# Editing a minibinder against a putative acyl carrier protein from Leptospira

The starting design was a 64-residue minibinder with three helices, set against a mostly helical site on a putative acyl carrier protein from Leptospira. All structures and effects on binding here came from a prediction model, and none was measured.

Target sequence: MKCLEKTNLSIGTENGGRSLLITLFFIVFTVYEGWSKNRKIEKVFSGRMKLDAKSFYENYFKSLNIPEEVVIDIMEILEKYLDADLSRISDEDDFSKNLSFFWKFDSMADVEIILAIEDKFNIKIENNEALNTTKLKDLVILVWKKIQDKNDKNSNE

Starting binder: SEAERRAEELLAELLEVLGARGKPDHFVVGDDVFSVVREYRRFAAANPELGPEIRQAVKAALAQ

The predicted pose of the binder on its target:
């Protein structure tokens, strides 16, 4: 880690040759990881039409009476932490199956997504609920249910 | 620096809990992983220069 390695192996501080080699390793690693991830994304989403946010919502979630803003906020969180354009995703895509490759490229992103959702909507998602949520559709439905449950509790006398 | 010391602690804790968990096949949430990642998120929000460095180090260390 660059900030934690500054004392011994940081760039330009001890030995220019060693720092250059470490920098080259990170560059090559980053390029390879990016290329490999993009190829997998294209393989999974090949042949699909891109949808803007409104079309995506209307195609998959409007009929479920889920507010558009909830869906859009979830998709922004997913795109941020998966570091990917999800304009070709469908509600039936499955994070335990055809999308599980995301976890191989970033094994922390699954937790960050859940925490970001909890922070955004001020809700709590239990561990067993996260484990049972595999499709994009299931995630959106779970989050909306949690928002509704919180609102109902706040409304009760 | 206090912030750099805390960053080193968080990196070690993240690598420990995520390494022990292994590579997930789906949304996998454990109480200890959840707790450490939440602490990281608070630290990263307060330390915008150090947060990304920790995140990149975790990603690189656990790749594959």
């Amino acid at each position: 880690m660059k900030c934690l390695e500054k004392t011994n192996l940081s760039i330009g501080t001890e030995n220019g040759g060693r720092s250059l080699l470490i920098t080259l390793f990170f560059i090559v690693f980053t390029v390879y990881e990016g290329w490999s991830k993009n190829r997998k994304i294209e393989k999974v989403f090949s042949g699909r039409m891109k949808l803007d946010a409104k079309s995506f919502y209307e195609n998959y979630f409007k009929s479920l009476n889920i507010p558009e803003e909830v869906v859009i906020d979830i998709m922004e969180i997913l795109e941020k932490y998966l570091d990917a354009d999800l304009s070709r995703i469908s509600d039936e895509d499955d994070f335990s199956k055809n999308l599980s490759f995301f976890w191989k490229f970033d094994s922390m992103a699954d937790v960050e997504i859940i925490l970001a959702i909890e922070d955004k909507f001020n809700i709590k998602i239990e561990n067993n609920e996260a484990l049972n949520t595999t499709k994009l559709k299931d995630l959106v439905i779970l989050v909306w249910k949690k928002i509704q449950d919180k609102n109902d509790k706040n409304s009760n006398e | 620096s206090e912030a750099e010391r805390r960053a080193e602690e968080l990196l070690a804790e993240l690598l420990e809990v995520l390494g022990a968990r292994g590579k997930p096949d789906h949304f996998v949430v454990g109480d200890d992983v959840f707790s450490v990642v939440r602490e990281y998120r608070r630290f990263a929000a307060a330390n915008p220069e150090l947060g990304p460095e920790i995140r990149q180090a975790v990603k690189a260390a656990l790749a594959q």

The binder's first loop placed F27 among hydrophobic target residues, including F95, W103 and I113. Its second helix lay along the target's V111 and L115, and side chains from all three helices surrounded the target's M108. Binder arginines 21, 38, 41 and 55 formed salt bridges with acidic target residues. Each design below was compared with its parent, the best design up to that point.

## 1. F34M and A60I

From what the model says, F34M with A60I likely enhanced binding. In helix 2, F34 had touched the target's V111, I114 and L115, whereas methionine kept only L115. In helix 3, A60 had just grazed the target's F29, and the larger isoleucine reached the target's F26. That hydrophobic contact may have helped, but neither edit was tested alone. This design became the parent.

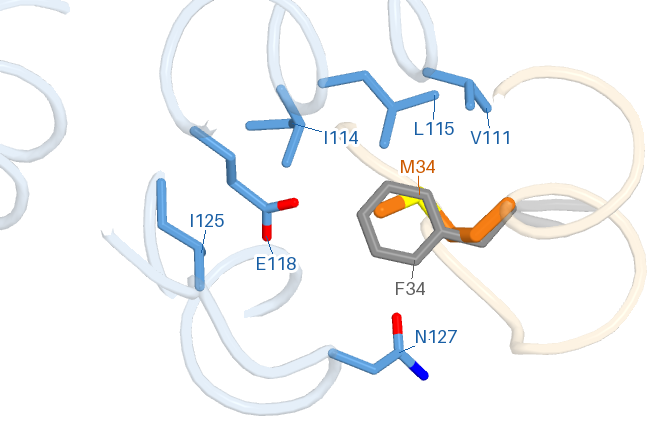
F34M near the target's V111, I114 and L115, with the old side chain gray, the new one orange and target residues blue. Throughout, dashed lines are the polar contacts of just the one model drawn; the text goes by what most predictions agree on, which may be fewer bonds.

## 2. V58L

According to the prediction, V58L made the binder worse at holding the target. Leucine in helix 3 made fuller contact with the target's M108, but the binder's L14 lost that same residue, and loop contacts with the target's S107 and A130 went too. The extra bulk may have displaced its neighbors. The parent was kept.

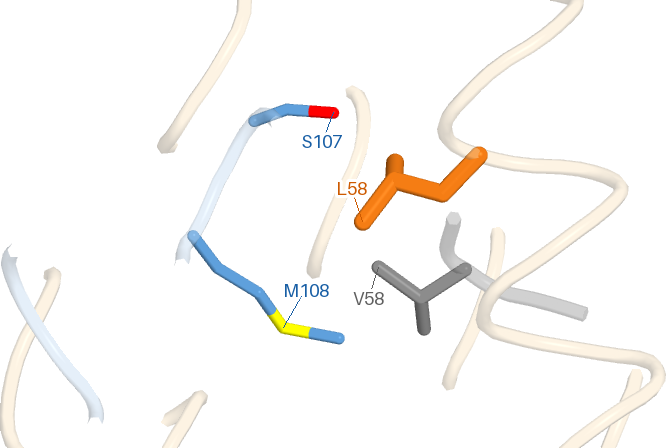
V58L beside the target's S107 and M108.

## 3. R55M and K59M

With R55M and K59M, predicted binding fell sharply. Methionine at 55 in helix 3 still touched the target's M108 but lost arginine's salt bridges to D106 and E112. K59M removed a positive charge near the target's K37 and only brushed F105. The lost bridges probably outweighed any relief from repulsion, though the edits were not separated. Both were dropped.

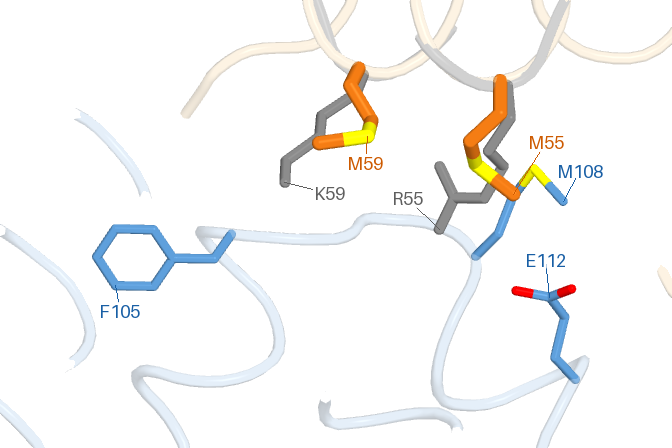
R55M and K59M near the target's F105, M108 and E112, with the old binder laid onto the new pose.

## 4. R41F

Modeled here was R41F, which appeared to impair binding severely. From helix 2, R41 had hydrogen-bonded to the target's Y81, paired with D119 and lain against L115 and A116. Phenylalanine can make neither polar interaction, a likely reason the model could no longer place the binder reliably. Arginine stayed.

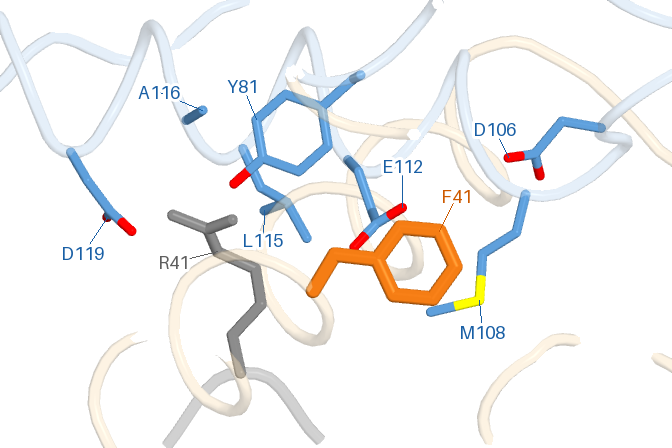
R41F near the target's Y81, L115 and D119, with the variant laid onto the parent's pose.

## 5. V29A and R55E

With V29A and R55E, the modeled association seemed to deteriorate badly. The binder's loop residue V29 had rested against the target's I114 and N127, with a backbone hydrogen bond to the latter; alanine made only glancing contacts. Glutamate at 55 lost its hold on the target, plausibly repelled by D106 and E112. Either edit could have contributed, and neither was kept.

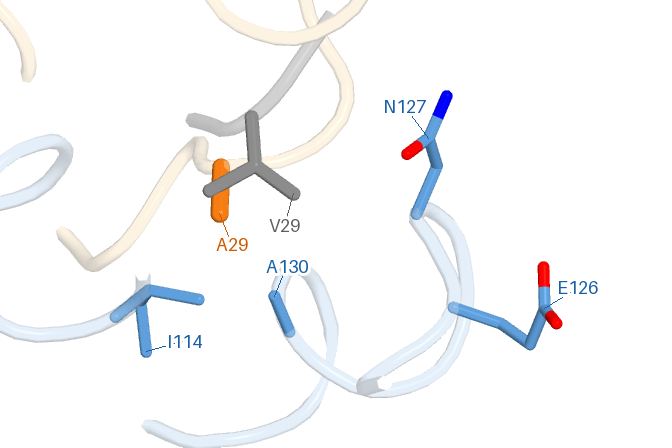
V29A near the target's I114, N127 and A130.

## 6. F27L

The model suggested that F27L likely diminished binding. Leucine in the loop still reached the target's F95, W103, I113 and L139, but lost D110, I114 and A130. It presumably filled this pocket less completely than the aromatic ring, so phenylalanine remained.

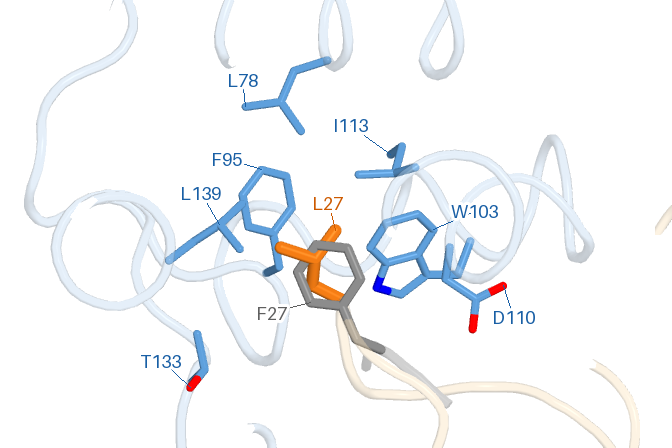
F27L among the target's F95, W103, I113 and L139.

## 7. E4I

According to the prediction, E4I left the binder no better or worse at holding the target. The helix 1 glutamate had formed a salt bridge with the target's K2, while isoleucine found no lasting partner. That bridge apparently mattered little. The parent stood.

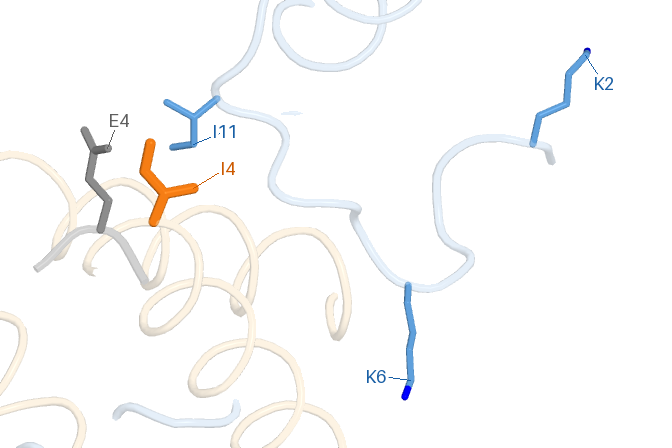
E4I near the target's K2, K6 and I11.

## 8. F27V and V37W

For F27V with V37W, computed binding went down steeply. No reliable placement emerged, so there were no new contacts to read. Valine probably underfilled the F27 pocket, and tryptophan may have crowded the spot where V37, in helix 2, had met the target's M108, V111 and L115. Their effects could not be separated, and both were discarded.

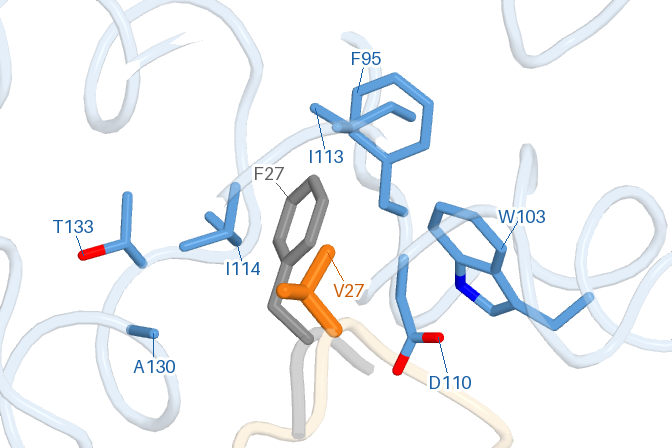
F27V among the target's F95, W103, I113 and I114.

## 9. H26R

In this case the edit was H26R, and it appeared to enhance predicted binding. Both histidine and arginine touched the target's S96 and L131 from the loop, so the contacts did not explain the gain. This design became the parent, carrying F34M, A60I and H26R.

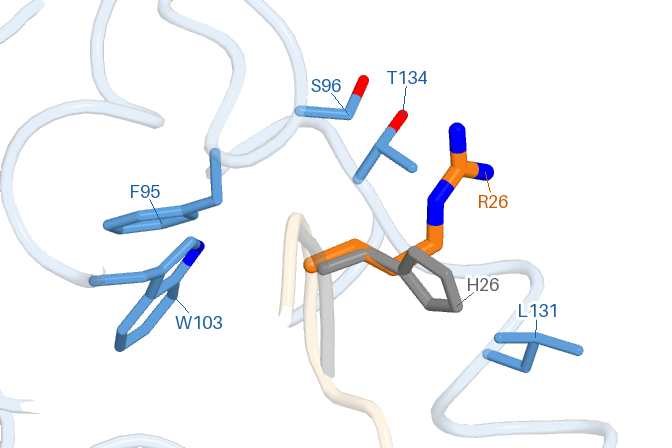
H26R near the target's S96 and L131.

## 10. V37A and R55I

With V37A and R55I, the predicted association seemed to weaken greatly. Alanine lost the target's M108 and only skimmed V111 and L115. Isoleucine kept M108 but gave up the bridges to D106 and E112. The binder's K59 picked up D106, apparently without making up for the combined loss of packing and charge. The parent was retained.

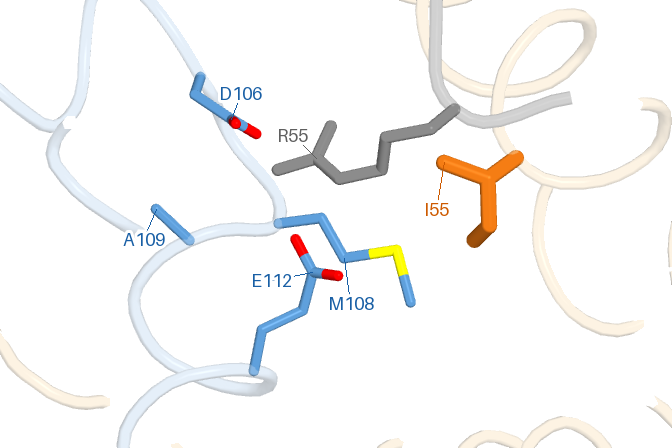
R55I near the target's D106, M108 and E112.

## 11. D25H

From what the model says, D25H likely weakened binding. Either side chain at this loop position made only light contact with the target's F95, S96, S100 and W103, leaving the cause unclear. Aspartate was kept.

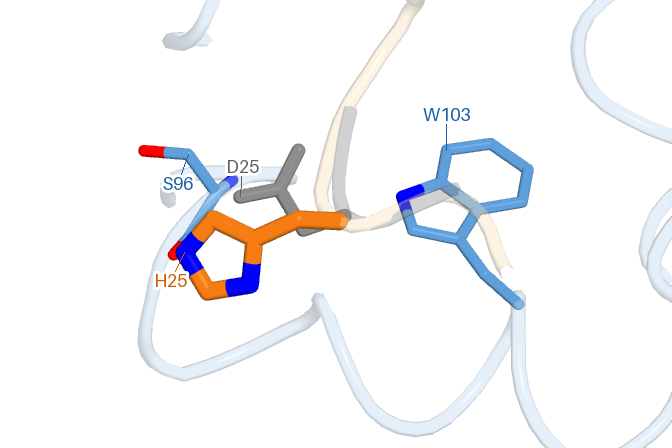
D25H near the target's S96 and W103.

## 12. L14F

L14F was predicted to make the binder worse at holding the target. Phenylalanine in helix 1 touched the target's M108 as leucine had, and the binder's V37 and K59 even gained contacts. Crowding around M108 was possible, but the contacts did not show it. Leucine stayed.

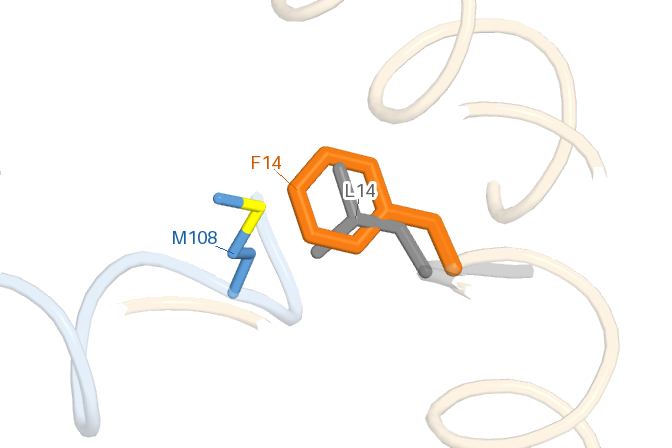
L14F beside the target's M108.

## 13. E8A

For E8A, expected binding stayed about where it was. The helix 1 glutamate had lain against the target's L9, and alanine lost that contact, which therefore seemed dispensable. The parent was unchanged.

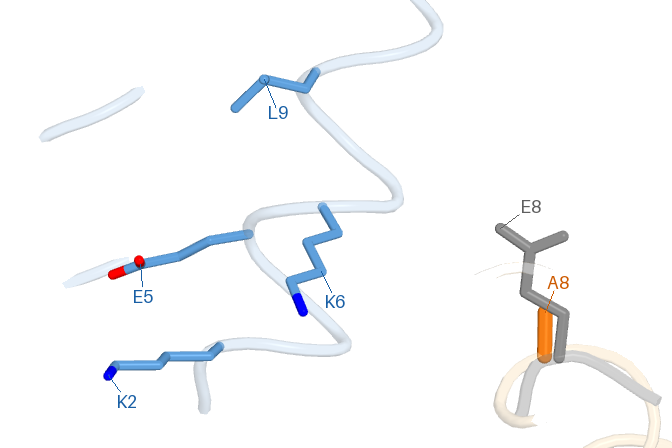
E8A near the target's K6 and L9.

## 14. R26K

Here the model was given R26K, which appeared to impair binding. Lysine kept the positive charge and the contact with the target's S96, but lost L131. Histidine had touched both and also trailed arginine, so neither charge nor the L131 contact alone seemed sufficient. Arginine remained.

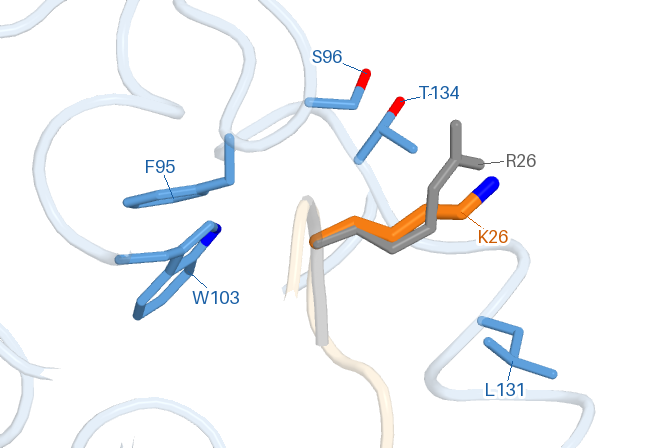
R26K near the target's S96 and L131.

## 15. R55K

With R55K, the computed association seemed to hold. Lysine preserved the salt bridges to the target's D106 and E112 and the contact with M108, though it no longer nestled against E112. A long, positive side chain apparently sufficed here. With no clear gain, the parent was kept.

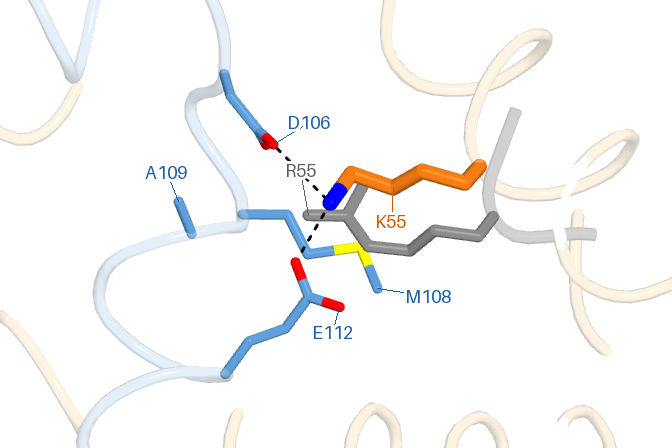
R55K near the target's D106, M108 and E112.

## 16. Y40V

By the model's account, Y40V likely diminished binding a great deal. The helix 2 tyrosine had lain against the target's M108, which valine did not reach. The binder's R55 also lost its packing against the target's M108 and E112, suggesting that the ring supported this whole patch. Tyrosine stayed.

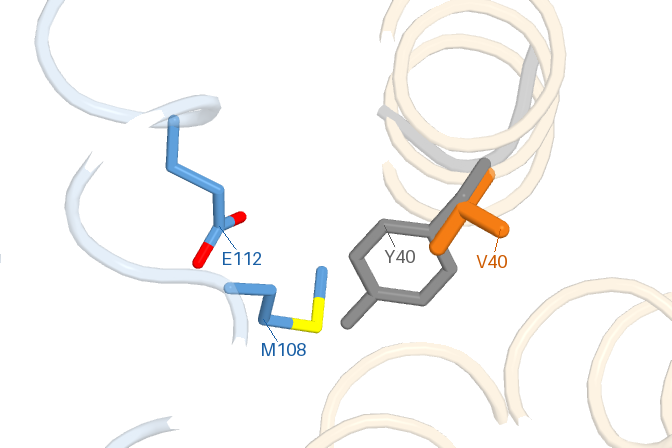
Y40V near the target's M108 and E112.

## 17. F27L and R55K

According to the prediction, F27L with R55K made the binder much worse at holding the target. Lysine kept its salt bridges, but leucine lost the target's F95, I113 and A130, and the binder's V28 lost a backbone hydrogen bond to the target's D110. Given each edit's result alone, F27L was the likelier cause, although the pair cost more than those results suggested. Neither was kept.

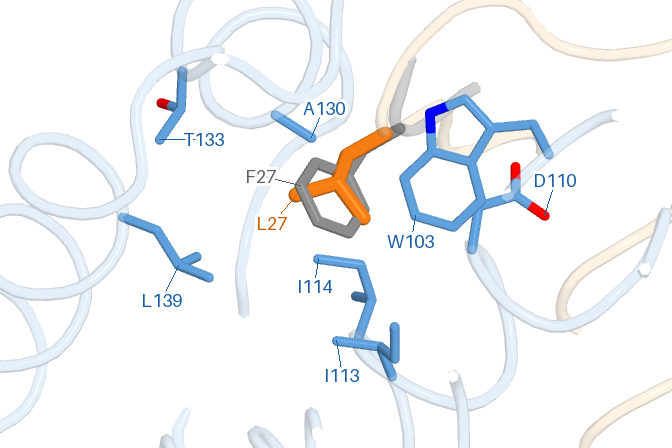
F27L among the target's W103, D110, I114 and L139.

## 18. S1M and A7L

For S1M with A7L, modeled binding went down. Neither serine nor methionine at the binder's N-terminus engaged the target, and leucine in helix 1 lost alanine's faint contact with the target's L9. So small a change did not explain the decline. The parent stood.

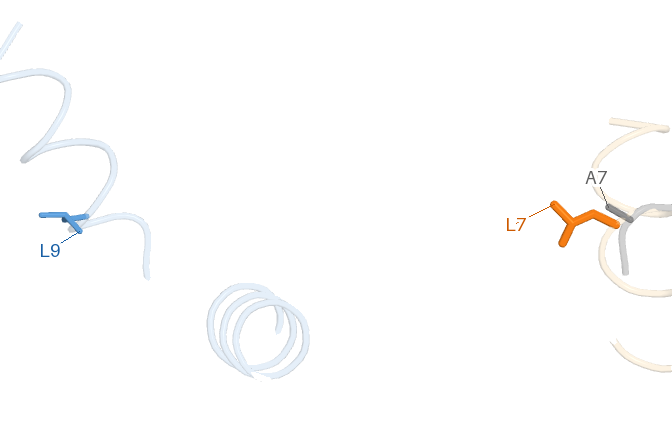
A7L near the target's L9.

## What the target wants

The best design was design 9, carrying H26R, F34M and A60I. Its interface was modeled with confidence, and it was predicted to bind far better than the start.

Final binder: SEAERRAEELLAELLEVLGARGKPDRFVVGDDVMSVVREYRRFAAANPELGPEIRQAVKIALAQ

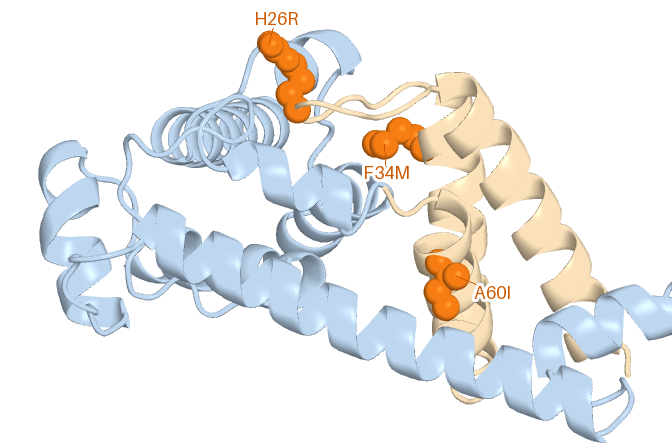
The final complex, with the target pale blue, the binder pale orange and side chains that differ from the start as orange spheres.

The predictions favored phenylalanine at binder position 27, filling the pocket lined by the target's F95, W103, I113 and L139, with arginine beside it at 26. Around the target's M108, they favored the large ring of the binder's Y40, but leucine at 14 and valine at 58 over bulkier replacements. The binder's V29 and V37, and the M34 and I60 pair, also suited the hydrophobic surface, though each was tested only in combination.

Against the target's acidic residues, the predictions favored positive charge: arginine at binder position 41 for D119 and nearby Y81, and arginine or lysine at 55 for D106 and E112. The binder's E4 and E8 were each replaceable. The changes to avoid were shrinking F27 or Y40, enlarging L14 or V58, swapping D25 for histidine, and removing the positive charge at 41 or, probably, 55.